# Reshaping a nanobody against a Txe/YoeB family toxin

The starting design is a 114-residue nanobody that sits against the helices and a neighbouring strand of a Txe/YoeB family addiction module toxin from Actinomycetota. The target sequence may represent a single domain.

Target: MPALTSIFFTHQAIADLEYWGKHNPDRLVKIGQLIDDAMKNPRKGIGLPKPLKYSLEGLWSRRITLEHRLVYSFDKTTLNIIQARHHYEDL

Starting nanobody: QVQLVESGGGLVQVGGSLRLSCVVSGSISGINLMGWYRQAPGKRREMVADITSSGFPFYAGSVKGRFTISRDNAKKTSYLQMNNVKPEDTGVYYCRLIDRSDYWGQGTQVTVSS

Numbering runs sequentially along each chain rather than following an antibody scheme. All structures, and all verdicts on whether a mutation helps, harms or preserves binding, come from computation rather than measurement.

The nanobody's CDR1 rests on the target around I14, while its CDR2 reaches target L17, E18, L28, V29 and G32. Its framework and CDR3 hold the target's T5 to F8 stretch, and framework K64 forms a salt bridge with target D36.

Every mutation is made in the nanobody. Each design is built from, and compared with, the reference: the best design so far, initially the starting one.

## 1. What does N32V do in CDR1?

The design ranks far worse. N32 only grazes target I14 and E18, and with valine no reliable pose emerges. Such light contacts do not explain the loss, though a β-branched residue might disturb the loop's shape.

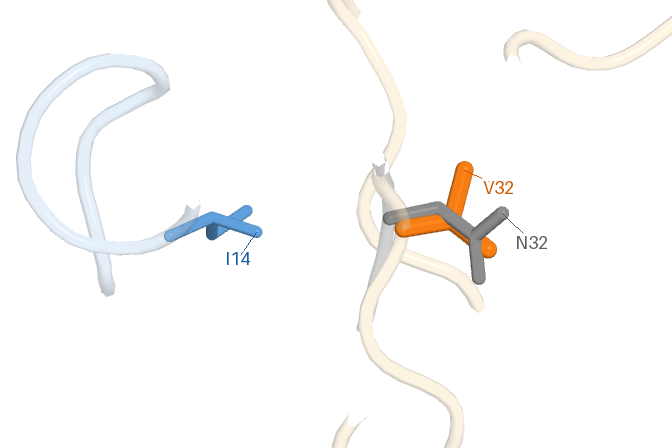
N32V near target I14, with the old side chain gray, the new one orange and target residues blue. In every panel, a dashed line is a polar contact in that particular model; the text counts only contacts that most of the models share.

## 2. How does L33V/F58W/R96Y fare?

Predicted affinity falls sharply. In the reference, L33 (CDR1) packs against target F9 and I14, F58 (CDR2) covers target L17 and G32, and R96 (CDR3) hydrogen-bonds to the target's I7 backbone. The variant has no dependable pose, and blame cannot be divided among the mutations.

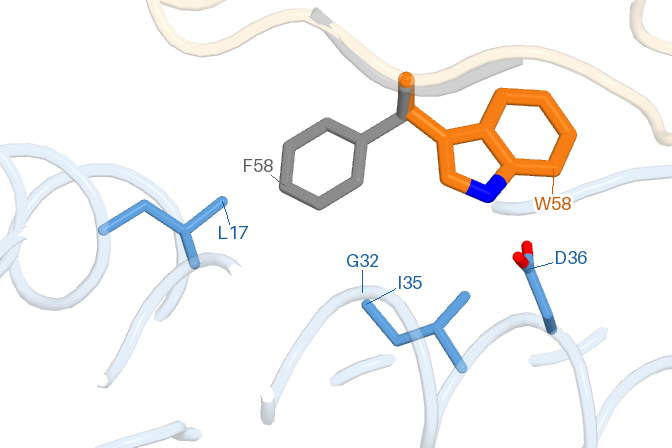
F58W overlaid on the reference pose, with target L17, G32, I35 and D36.

## 3. What happens with F56S in CDR2?

It is expected to be a much weaker binder. The F56 ring lies against target L28 and V29. A small, polar serine probably leaves this hydrophobic patch uncovered, and the binding mode becomes uncertain.

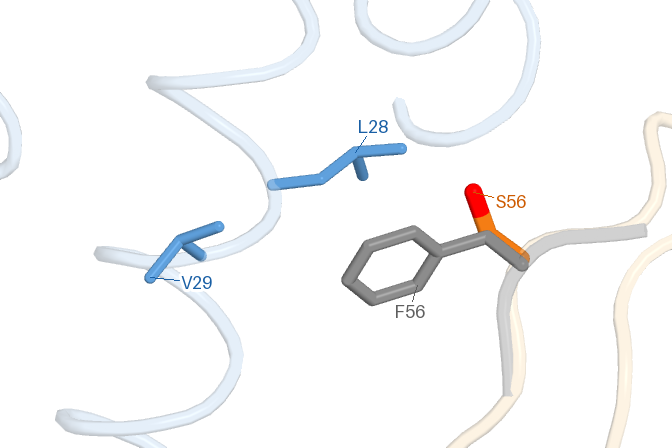
F56S overlaid on the reference pose, with target L28 and V29.

## 4. What is the effect of R96Q in CDR3?

The mutation is predicted to be very damaging, leaving no trustworthy pose. Glutamine can donate hydrogen bonds, but it is shorter than arginine and uncharged, so it may not sustain the bond to the target's I7 backbone.

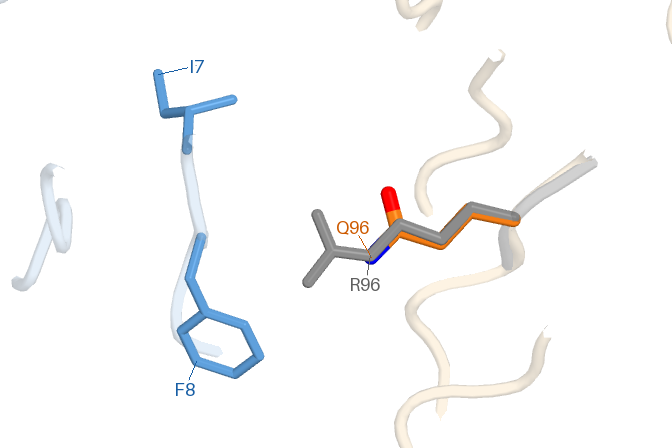
R96Q overlaid on the reference pose, with target I7 and F8.

## 5. How does F56I compare?

It scores below the reference. Isoleucine still packs against target L28 but loses the contact with V29. Hydrophobicity alone seems insufficient here, perhaps because a broad ring is needed to cover the patch.

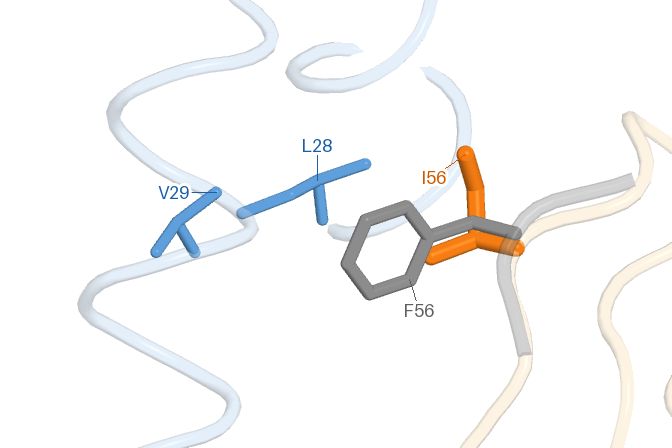
F56I beside target L28 and V29.

## 6. What comes of I31N/F56S/F58I?

This design ranks far worse and cannot be placed with confidence. In the reference, I31 (CDR1) lies against target H11, I14 and A15, while F56 and F58 cover the patch from target L17 to G32. F56S is already very damaging alone, so little can be learned about the other two mutations.

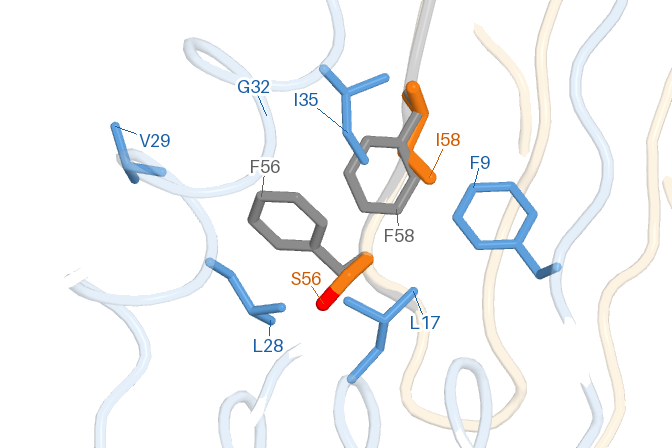
F58I and F56S overlaid on the reference pose, with target residues including L17, L28, V29 and G32.

## 7. What does T52K do in CDR2?

Predicted affinity drops steeply. The compact T52 sits against target L17. A long, charged lysine plausibly fits badly beside that leucine, and no convincing pose remains.

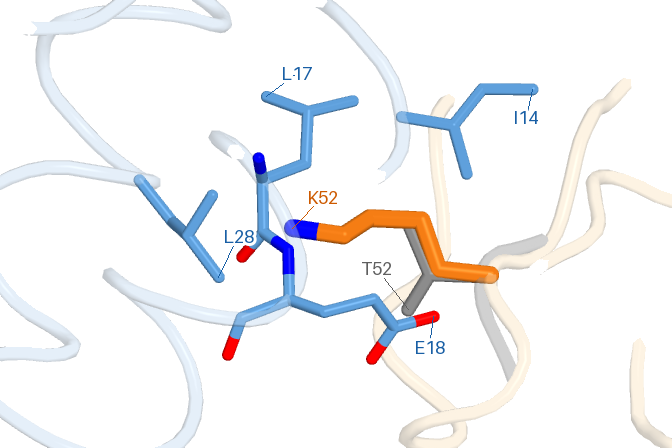
T52K overlaid on the reference pose, with target I14, L17, E18 and L28.

## 8. How does T52H fare?

It scores far below the reference, also without a reliable pose. Histidine is mostly uncharged but bulkier than threonine, which suggests that space beside target L17 is limited.

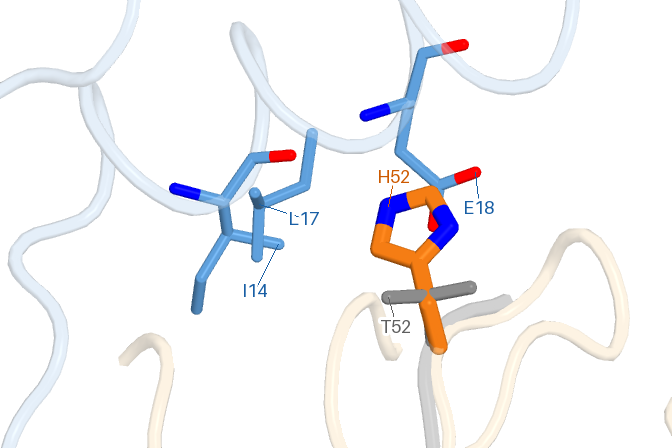
T52H overlaid on the reference pose, with target I14, L17 and E18.

## 9. What is the effect of S53K in CDR2?

The design is expected to be a much stronger binder and becomes the reference. S53 hydrogen-bonds to target E18 through both backbone and side chain, whereas K53 keeps only the backbone bond. A positive charge near the glutamate may help, but no salt bridge appears, so the contacts do not account for the gain.

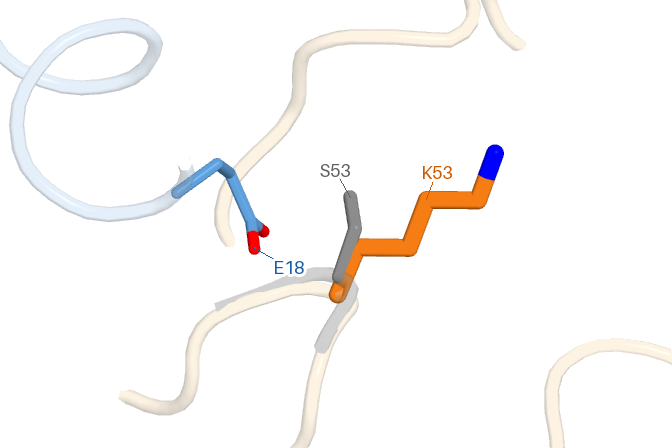
S53K beside target E18.

## 10. What happens with N32R/T52Y/K53R?

The combination is predicted to be very damaging, with no dependable pose. It alters a light contact with target I14 and E18 (N32), the packing against L17 (T52) and the backbone bond to E18 (K53). A bulky residue at 52 fits the earlier losses there, but no mutation is isolated.

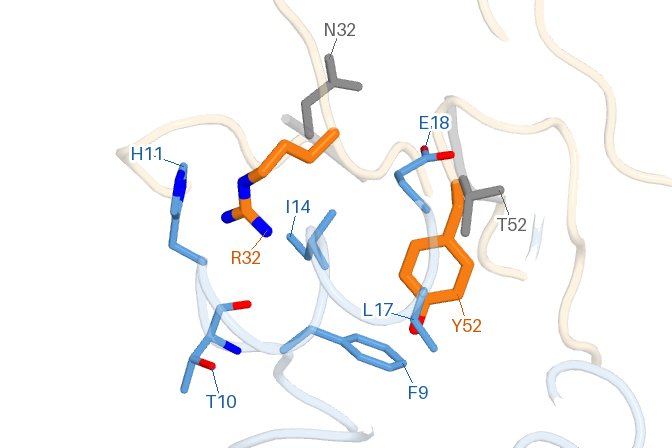
T52Y and N32R overlaid on the reference pose, with target residues including I14, L17 and E18.

## 11. How does L33I/F56Y/R100Y compare?

It ranks better, and all three mutations are carried forward. I33 packs against target F9 and I14, as leucine did. Y56 stays on target L28 and adds a hydrogen bond to its backbone, but gives up V29. In CDR3, R100 has no stable target contact, whereas Y100 packs against and hydrogen-bonds to target H11. Either tyrosine could be helping, but the credit belongs to the set.

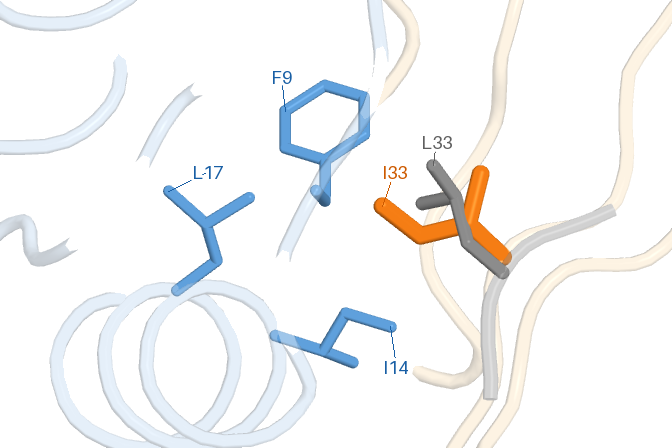
L33I beside target F9, I14 and L17.

## 12. What does Y56M do?

Predicted affinity falls a long way, and the pose becomes uncertain. Flexible methionine has neither the flat ring nor the hydroxyl, so it probably cannot reproduce tyrosine's packing and hydrogen bond at target L28.

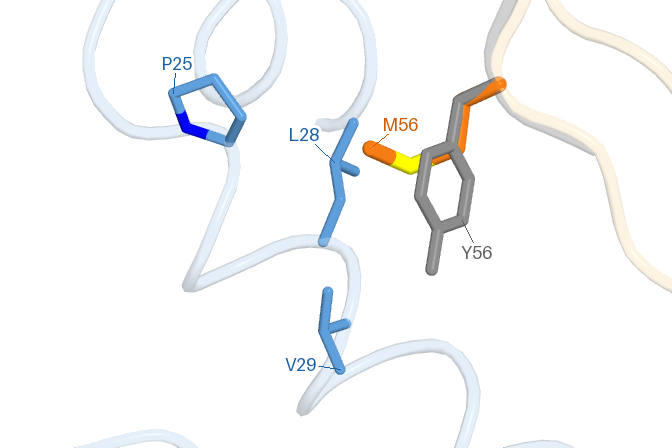
Y56M overlaid on the reference pose, with target P25, L28 and V29.

## 13. What comes of S54N in CDR2?

The variant ranks far worse and has no credible pose. S54 grips target E18 with both backbone and hydroxyl. Asparagine is polar too, but its larger amide may not suit that close arrangement.

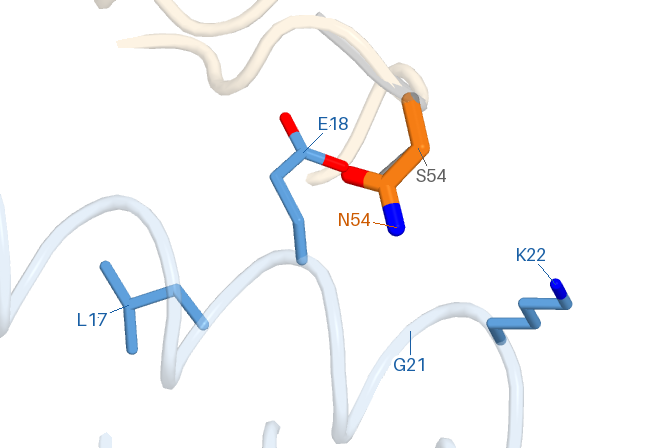
S54N overlaid on the reference pose, with target L17, E18, G21 and K22.

## 14. How does S54V fare?

A much weaker binder is expected, again with an unresolved pose. Valine adds bulk and cannot make the side-chain hydrogen bond to target E18. Together with S54N, this points to a need for a small hydroxyl-bearing residue.

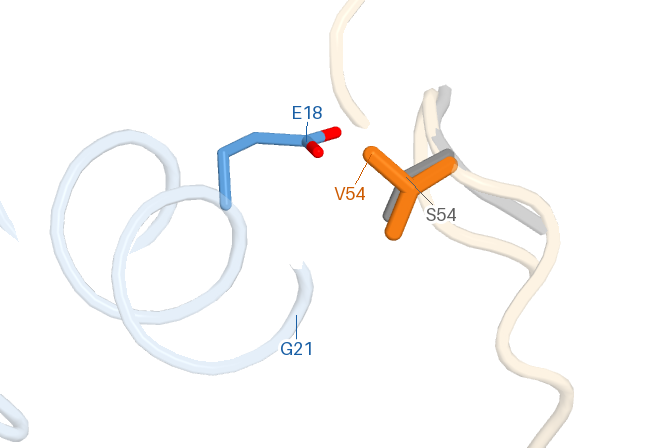
S54V overlaid on the reference pose, with target E18 and G21.

## 15. What is the effect of Y56R?

It scores far below the reference and yields no reliable pose. Arginine can donate hydrogen bonds, but its charged, flexible side chain is probably a poor substitute for a ring against target L28.

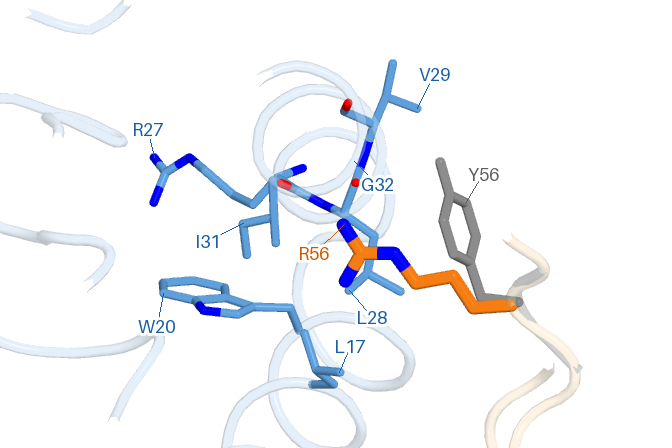
Y56R overlaid on the reference pose, with target residues including L17, W20, L28 and V29.

## 16. What happens with I31E/Y56G/D99N?

Predicted affinity falls heavily, and the placement is uncertain. I31E puts a charge where isoleucine meets target H11, I14 and A15. Y56G removes the side chain on target L28, and D99N changes a CDR3 residue that only brushes target H11 and I14. Losing the ring could be enough, though the effects cannot be separated.

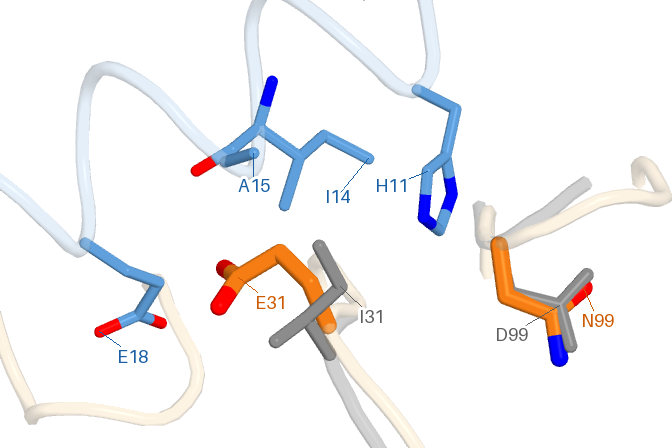
I31E and D99N overlaid on the reference pose, with target H11, I14, A15 and E18.

## 17. How does Y56I compare?

It is predicted to be very damaging. Isoleucine lacks both the ring and the hydroxyl that engage target L28, and this time no pose is trustworthy. Having now ranked below both phenylalanine and tyrosine, it strengthens the case for an aromatic residue.

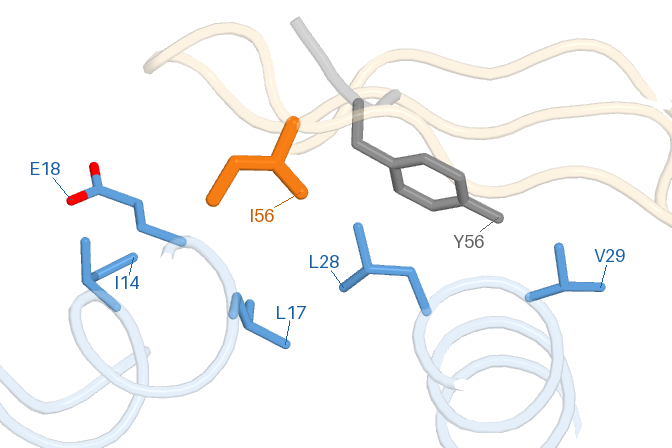
Y56I with target I14, L17, E18, L28 and V29.

## 18. What does T52N do?

The design ranks far worse, with no settled pose. Even the modestly larger asparagine is disfavoured, suggesting that threonine's compact, branched shape matters beside target L17.

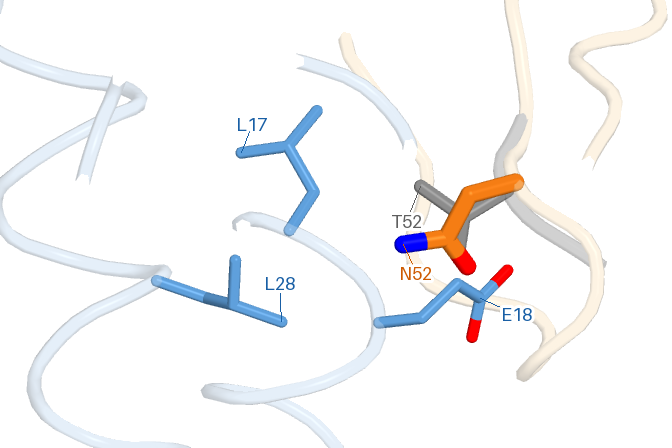
T52N overlaid on the reference pose, with target L17, E18 and L28.

## 19. What comes of K53T?

Predicted affinity rises, and the design becomes the reference. K53 makes a backbone hydrogen bond to target E18, whereas T53 only grazes target D36, because the nanobody is now modelled in a different position. That faint contact does not explain the gain, which may come from the rearranged interface as a whole.

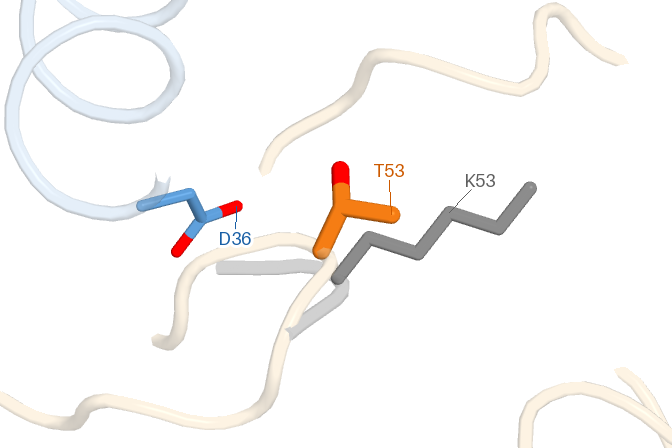
K53T near target D36, with the previous nanobody overlaid on the new pose.

## The resulting design

Design 19 is the best overall. It carries L33I/S53T/F56Y/R100Y and ranks far better than the start.

Final nanobody: QVQLVESGGGLVQVGGSLRLSCVVSGSISGINIMGWYRQAPGKRREMVADITTSGYPFYAGSVKGRFTISRDNAKKTSYLQMNNVKPEDTGVYYCRLIDYSDYWGQGTQVTVSS

Its predicted interface is confident but differs markedly from the starting one, so the earlier explanations describe the earlier pose. CDR2 now hydrogen-bonds to target D36 rather than E18, which is instead met by framework M47. Y100 is no longer among the main contacts.

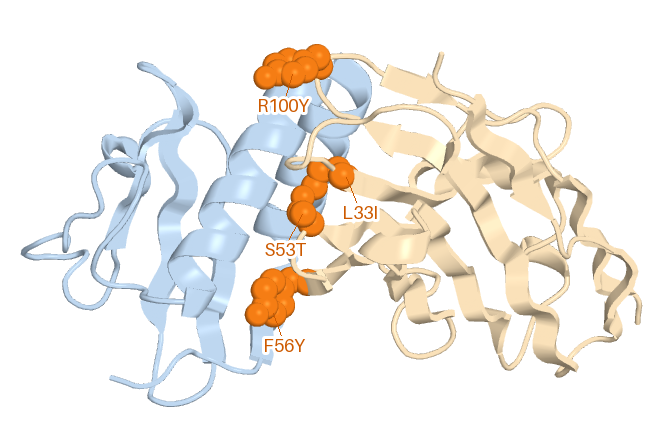
The final complex, with the target pale blue, the nanobody pale orange and side chains that differ from the start as orange spheres.

## What this target wants

The predictions favour aromatic side chains on the target's largely hydrophobic helical face. In the final pose, nanobody F58 packs against target F9, I14, L17 and L28, and Y56 against target I35, D36 and M39. Aliphatic residues extend the cover: I33 on target L28 and V29, I98 on target P25 and V29, and I31 on target Q33. The preferences at 31, 33 and 58 are less certain, since these change only in combinations, and 98 is untested.

They also favour small hydroxyl-bearing residues beside a target carboxylate, with nanobody T52 and S54 both hydrogen-bonding to target D36. Long, positive R96 bonds to the target backbone in both poses, finally at G21. Position 53 is more permissive, with lysine ranking above serine and, in a later background, threonine above lysine.

Judging from mutations made on the earlier pose, the predictions argue against non-aromatic residues at nanobody position 56, larger side chains at 52 or 54, glutamine at 96 and valine at 32.